Client: What surface of the target does the binder cover?

Consultant: A sheet face and neighbouring loops on a FlgD/Vpr Ig-like domain-containing protein, where aromatic side chains lie among basic ones. Structures and outcomes here are all computed, with nothing measured in a lab.

Client: These are the sequences, each numbered sequentially, without antibody numbering.

Target: MSGRGLRYYLGYPEPNPSRGKVMVEYSVPEDVKVRLGVYDVAGRRVRDLVSGRVKAGIHRLEWDRRDVRGRLLPSGVYFLRLEAGEFRKTRKLLLLGR

Starting nanobody: QVQLVESGGALVQPGGSLRLSCAASGFPNDDRFDRWYRQAPGKEREWVAGMFYPFNITSYEDSVKGRFTISRDDARNTVYLQMNSLKPEDTAVYYCNVLDRDDYWGQGTQVTVSS

Modelled complex:
């Protein structure tokens, strides 16, 4: 895969709704500082998935539904938010009970 | 240049109502958290209500549910907190907060609920 056609992009988390782990895909067309975070409905950042400079390209990662302390997040609505340079995008995520 | 200016704080009797306003100058009108916090004397600042635009998802601290309503006027870029059935325990300085990339705070407006 070449870098041609790359854009700033945040995919929809999968699965959504989720009872467990969540796959996340994003892309950046250039080397850039990124923050990819999970927020609750009060706007509290409960997990940083990525924080720092990343290389241009498509990035995929798995989130284990755990907060920064390693505790499973309760069921509810959460927001997955990518900040990369001037680009910002947020996806809604529903975590189900287990 | 961004600026948050709260207004509408007053002295009100228990059971009364009050509407707070927060003018959010210079902030984009989307993809942000608009929040209200309050701080009573001698206590830590506590979250009261929040709203994430553009999904229009609102949330409230348990003690204010059913009494307080957060809302937003997009054209005026202004956030409101409608406070009904006020109690002495609601006495506090109320702060508007916008979470964009960082937290931004207003200066606060005093609400006093006293007979």
């Amino acid at each position: 895969m070449s870098g041609r056609g790359l854009r700033y992009y945040l995919g929809y988390p999968e699965p959504n709704p989720s009872r467990g782990k969540v796959m996340v895909e994003y892309s950046v067309p250039e080397d850039v500082k990124v923050r990819l975070g999970v927020y609750d409905v009060a706007g509290r950042r409960v997990r940083d998935l990525v924080s720092g400079r990343v290389k241009a390209g498509i990035h995929r990662l798995e989130w284990d539904r755990r907060d920064v302390r390693g505790r499973l997040l309760p069921s509810g609505v959460y927001f997955l938010r990518l900040e990369a340079g001037e680009f910002r995008k947020t996806r809604k995520l529903l975590l189900l009970g287990r | 240049q961004v600026q948050l200016v709260e207004s509408g704080g007053a002295l009100v009797q228990p059971g009364g109502s009050l509407r707070l306003s927060c003018a959010a100058s210079g902030f984009p009108n989307d993809d942000r958290f608009d929040r209200w916090y309050r701080q009573a004397p001698g206590k830590e600042r506590e979250w009261v209500a929040g709203m994430f635009y553009p999904f229009n998802i609102t949330s409230y601290e348990d003690s204010v549910k059913g009494r307080f309503t957060i809302s937003r006027d997009d054209a005026r870029n202004t956030v409101y907190l409608q406070m009904n059935s006020l109690k002495p325990e609601d006495t506090a300085v109320y702060y508007c907060n916008v979470l964009d990339r960082d937290d931004y705070w207003g200066q606060g407006t005093q609400v006093t609920v006293s007979s």

The first variant makes four binder replacements: Phe33Tyr, Phe52Ile, Ser59Arg and Leu99Met. What happens?

Consultant: Phe33 rests on the target's Tyr39, Gly43 and Phe79, Phe52 on its Phe79 and Thr90, Ser59 on its Val41 and Leu99 on its Tyr39. The modelled interaction gets much weaker. No reliable pose emerges, and no single replacement can be blamed.

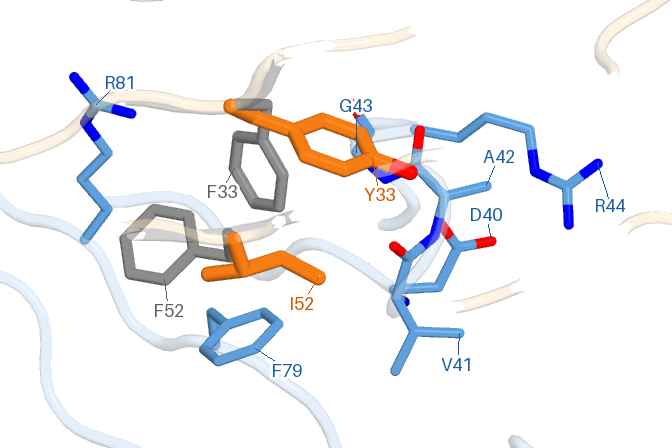
Phe33Tyr and Phe52Ile overlaid on the earlier pose near target Gly43 and Phe79, with old side chains gray, new ones orange and target residues blue. The close-ups each come from a single predicted structure, whose polar contacts are dashed; some don't hold up in repeat predictions, and the text doesn't count them.

Client: And Leu99Thr alone?

Consultant: Leu99, in CDR3, leans on the target's Tyr39. The predicted interaction weakens sharply, leaving the binder's placement uncertain. Threonine is probably too short and polar to cover that ring.

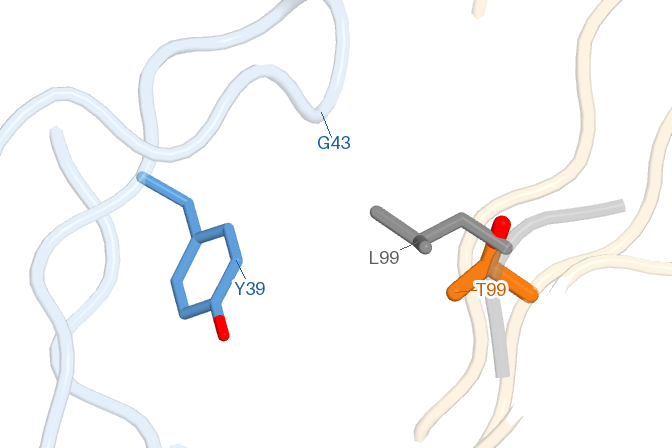
Leu99Thr beside target Tyr39 and Gly43.

Client: What about Ser59Asp?

Consultant: Ser59, in CDR2, touches the target's Val41 and hydrogen-bonds to its backbone. Modelled binding becomes far weaker, with no dependable pose. Aspartate may fit poorly because it adds charge and cannot donate a hydrogen bond as serine can.

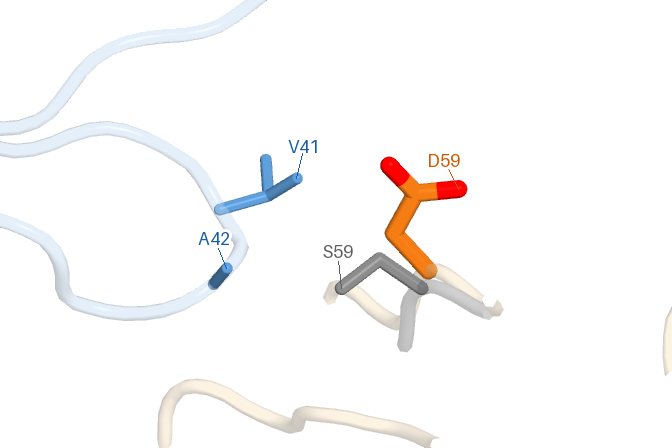
Ser59Asp beside target Val41 and Ala42.

Client: Suppose Arg32Tyr, Phe55Asp, Leu99Phe and Asp100Glu come together?

Consultant: Arg32 grazes the target's Arg81, Phe55 covers its Phe79 and Lys92, Leu99 meets its Tyr39, and Asp100 forms salt bridges with its Arg81 and Arg88. The computed interaction is much weaker and the pose unsettled. Losing the Phe55 ring is one plausible cause among several.

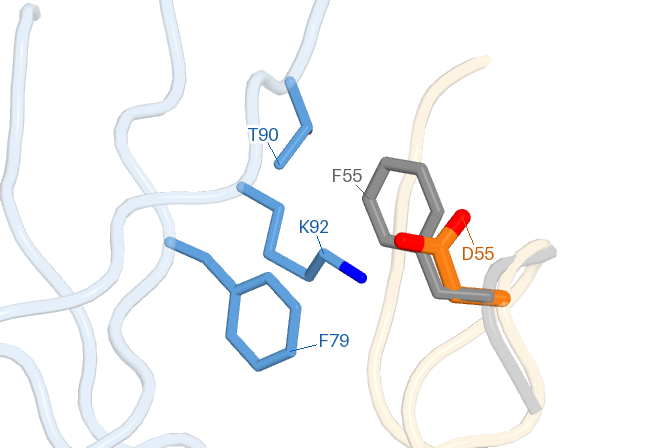
Phe55Asp overlaid on the earlier pose near target Phe79, Thr90 and Lys92.

Client: How does Asp100Leu fare?

Consultant: It removes those CDR3 salt bridges to the target's Arg81 and Arg88. The modelled interaction gets stronger, and this variant becomes the incumbent, the best so far. Leu100 makes a backbone hydrogen bond to target Arg81. Perhaps the loop sits better, and exposed salt bridges can be worth little when water competes for both charges.

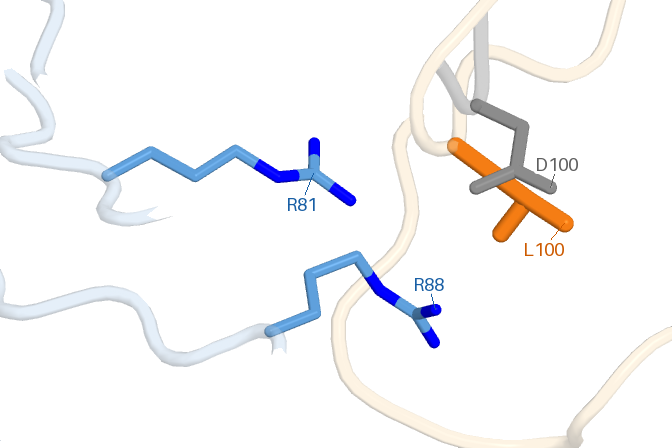
Asp100Leu with target Arg81 and Arg88.

Client: With Leu100 carried forward, what does Phe55Ile do?

Consultant: Phe55, in CDR2, lies against the target's Phe79 and Lys92. Predicted binding drops steeply, and no convincing complex forms. Greasiness alone seems insufficient, as a broad, flat ring may be needed to span both residues.

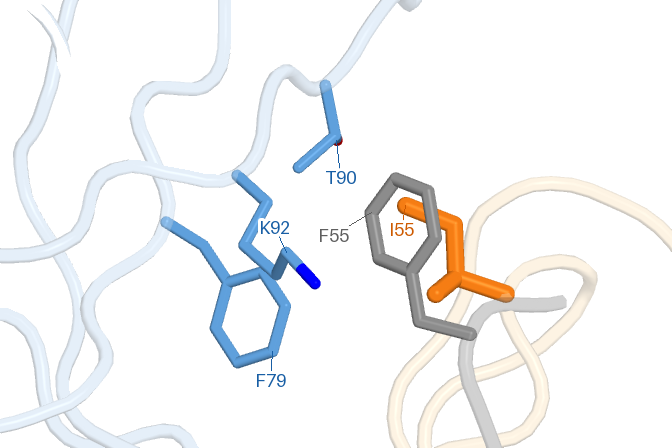
Phe55Ile near target Phe79 and Lys92.

Client: And Asp31Gly?

Consultant: Asp31, in CDR1, hydrogen-bonds to the target's Thr90 and, through a backbone hydrogen bond, to its Arg81. The modelled interaction gets far weaker, without a trustworthy pose. Glycine removes an acidic side chain from a basic patch and may also loosen the loop.

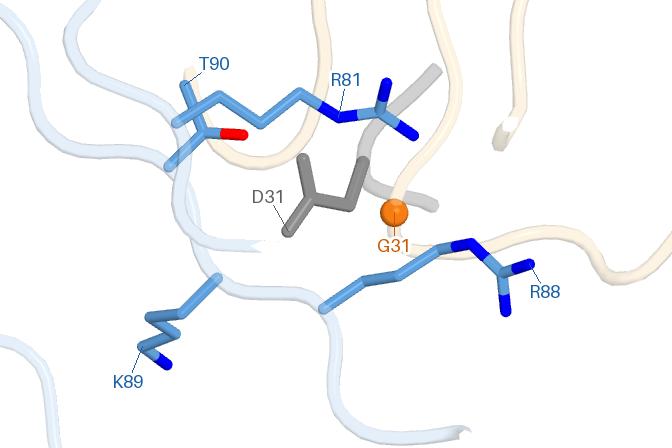
Asp31Gly among target Arg81, Arg88 and Thr90.

Client: What comes of Arg101Tyr?

Consultant: Arg101, in CDR3, contacts the target's Glu83 and hydrogen-bonds to its Gly85 backbone. The predicted interaction is weaker, so the incumbent stays. Tyr101 lies against the target's Arg35 and Glu83, but the Gly85 bond disappears, as does the bond from Leu100 to target Arg81. The added packing apparently cannot repay both.

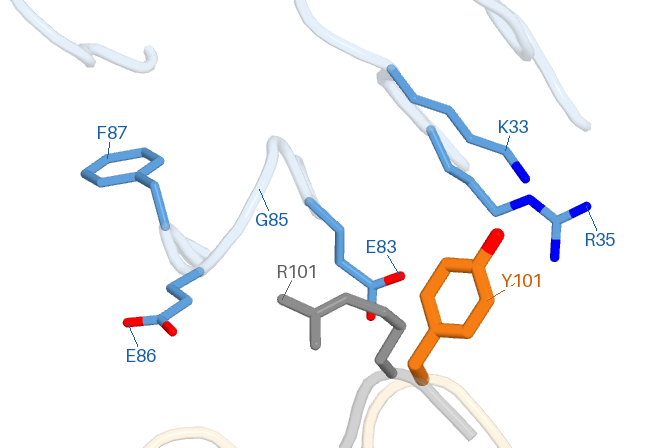
Arg101Tyr with target Arg35, Glu83 and Gly85.

Client: How about Asp31Thr?

Consultant: This again replaces the aspartate bonded to the target's Arg81 and Thr90. Computed binding weakens greatly, and the pose is unresolved. Threonine can hydrogen-bond, so I infer that aspartate's charge or shape matters too.

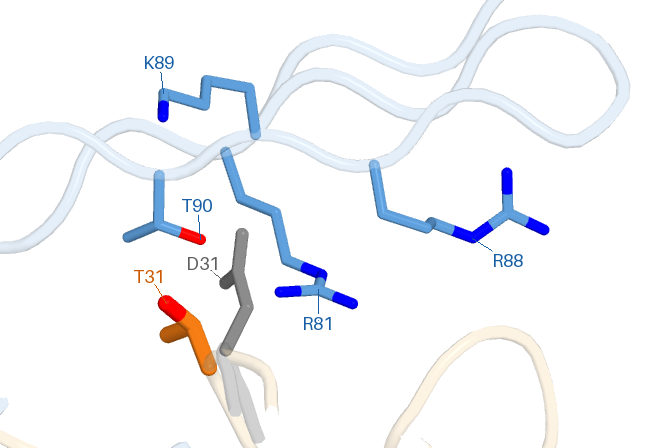
Asp31Thr among target Arg81, Arg88 and Thr90.

Client: Take Asp31Asn, Phe33Leu, Ile57Leu and Ser59Ala together.

Consultant: Asp31 bonds to the target's Arg81 and Thr90, and Ser59 to its Val41. Phe33 covers its Tyr39, Gly43 and Phe79, and Ile57 its Phe79 and Lys92. The result is a much weaker modelled interaction with no clear placement. A charge, a ring and a hydroxyl vanish at once, so their costs cannot be separated.

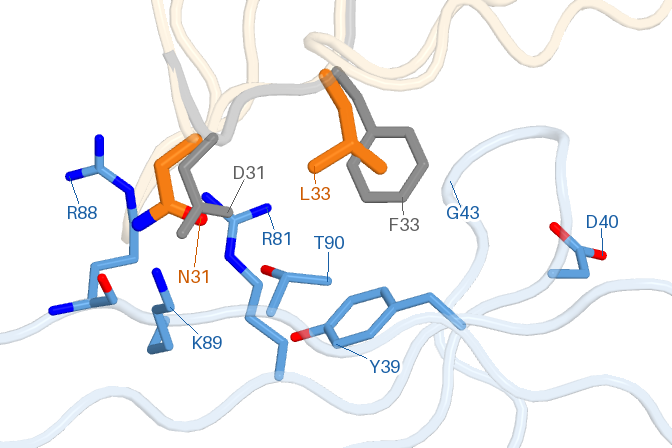
Phe33Leu and Asp31Asn overlaid on the earlier pose near target Tyr39, Arg81 and Thr90.

Client: What does Phe52His do?

Consultant: Phe52, in CDR2, sits on the target's Phe79 and Thr90. The predicted interaction is essentially unchanged, and the incumbent keeps phenylalanine. His52 touches the same two residues, suggesting that a smaller, more polar ring can serve here.

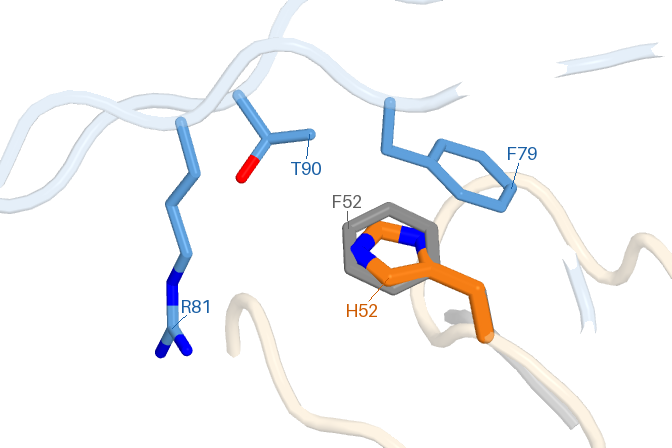
Phe52His against target Phe79 and Thr90.

Client: And Pro28Ser, Asn29Asp, Phe33Trp and Ile57Val as a set?

Consultant: Pro28 brushes the target's Arg88, while Asn29 has no lasting contact. Phe33 lies on the target's Tyr39, Gly43 and Phe79, and Ile57 on its Phe79 and Lys92. The modelled interaction strengthens, and all four enter the incumbent.

Asp29 forms a salt bridge with target Arg88, while Ser28 makes no persistent contact. Trp33 keeps the old packing and adds a hydrogen bond to the target's Val41 backbone. Val57 meets target Val77 and Phe79. Elsewhere, Leu99 leaves target Tyr39, binder Arg35 loses its bond to target Gly43, and Arg101 nears the like-charged target Arg88. The new bonds plausibly outweigh these costs, but no replacement earns individual credit.

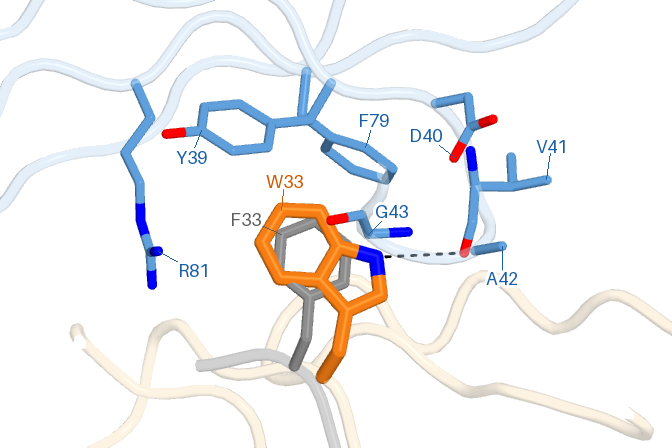
Phe33Trp among target Tyr39, Val41, Gly43 and Phe79.

Client: From there, what about Trp33Tyr?

Consultant: Trp33 covers the target's Tyr39, Gly43 and Phe79 and bonds to its Val41 backbone. Predicted binding becomes much weaker, with no credible pose. Since phenylalanine is tolerated in earlier designs, smaller size is an incomplete explanation, and tyrosine's hydroxyl may be badly placed.

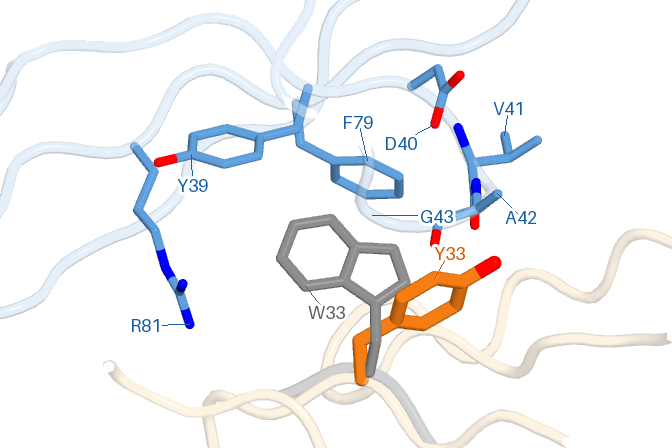
Trp33Tyr overlaid on the earlier pose near target Tyr39, Val41 and Phe79.

Client: Consider Asp31Tyr, Phe52His, Leu99Met and Leu100Asn.

Consultant: Asp31 now has a salt bridge to the target's Arg81, besides hydrogen bonds to that residue and its Thr90. Phe52 touches its Phe79 and Thr90, Leu99 its Gly43, and Leu100 its Arg81 through a backbone bond. The computed interaction weakens severely and the pose is indeterminate. Given the single replacements, losing Asp31 is a likelier cause than gaining His52, though this variant cannot prove it.

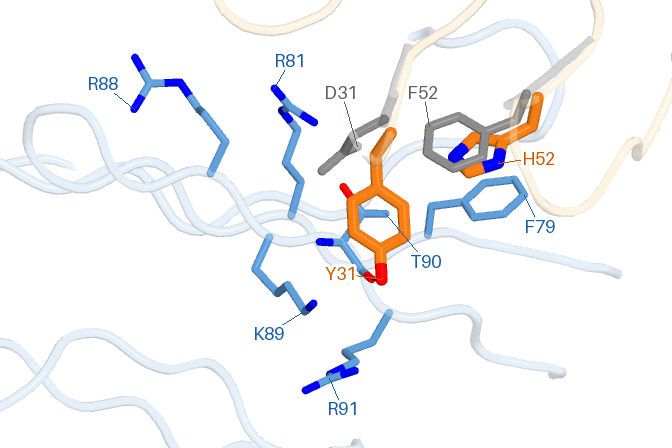
Asp31Tyr and Phe52His near target Phe79, Arg81 and Thr90.

Client: What happens with Pro54Glu?

Consultant: Pro54, in CDR2, has no stable contact with the target. The modelled interaction gets much stronger, making this the incumbent. Glu54 only skims the target's Lys89. Asp31 gains a salt bridge to target Arg88 but loses its bond to the target's Thr90 backbone, and Val57 leaves target Val77. These contacts hardly explain so large a gain. Extra negative charge near a basic surface, or a loop freed from proline, may contribute.

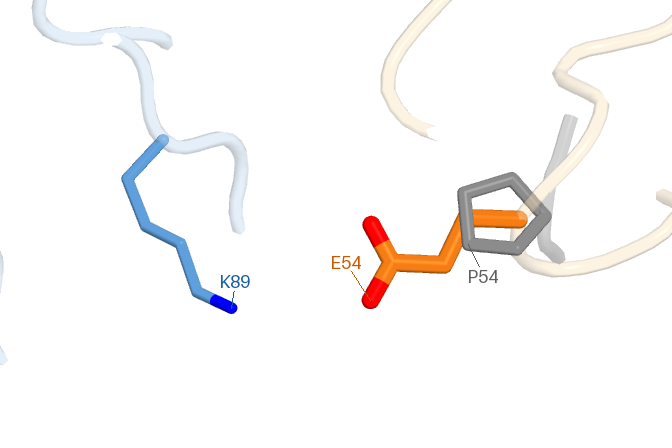
Pro54Glu near target Lys89.

Client: And Phe55Asp, next door?

Consultant: Phe55 still rests on the target's Phe79 and Lys92. The predicted interaction is far weaker, with no secure pose. Even beside a lysine, an acid apparently cannot replace the ring's packing, which agrees with the isoleucine result.

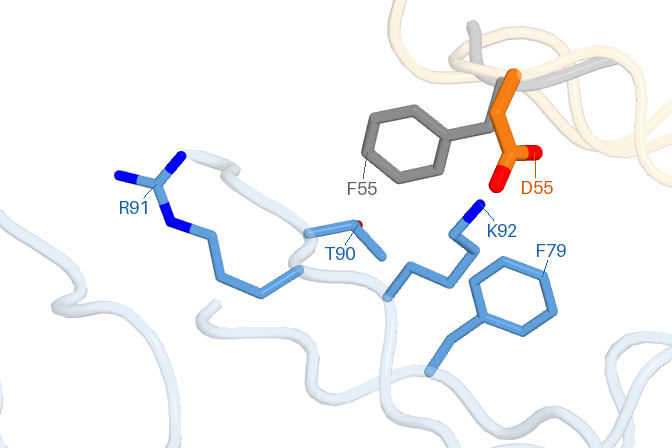
Phe55Asp overlaid on the earlier pose near target Phe79 and Lys92.

Client: Which design is best overall?

Consultant: The one carrying Pro28Ser, Asn29Asp, Phe33Trp, Pro54Glu, Ile57Val and Asp100Leu. Its modelled interaction is far stronger than the starting design's, and its interface is confidently predicted.

Final nanobody: QVQLVESGGALVQPGGSLRLSCAASGFSDDDRWDRWYRQAPGKEREWVAGMFYEFNVTSYEDSVKGRFTISRDDARNTVYLQMNSLKPEDTAVYYCNVLLRDDYWGQGTQVTVSS

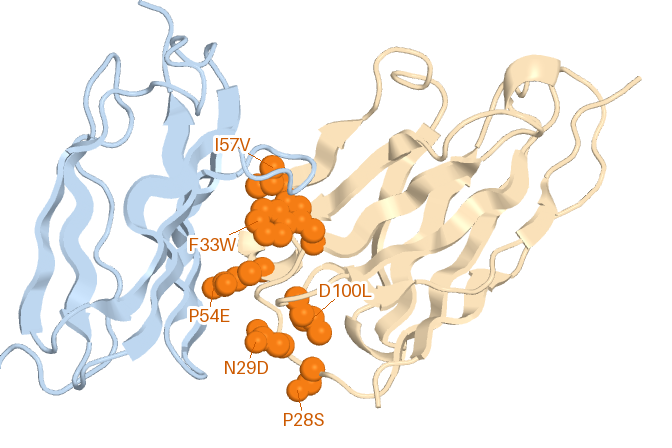
The whole final complex, with the target pale blue, the binder pale orange and side chains that differ from the start as orange spheres.

Client: So what does this target want from a binder?

Consultant: The predictions favor rings around the target's Phe79: tryptophan or phenylalanine at binder position 33, phenylalanine at 55, and phenylalanine or histidine at 52, with Val57 alongside. They favor acids facing the target's basic stretch, especially Asp31 by its Arg81, Arg88 and Thr90, and Glu54 near its Lys89. Asp29 fits that pattern, though it is never tested alone.

The target's loop from Val41 to Gly43 is held by binder Ser59, Arg35, Trp47 and Leu99. In CDR3, the predictions prefer Leu100 to aspartate, and Arg101, which reaches the target's Gly85 backbone, to tyrosine.

They argue against replacing Asp31 or Phe55, against tyrosine at 33, and against threonine at 99. Negative charge needs careful placement, since aspartate at binder position 55 or 59 greatly weakens the modelled interaction.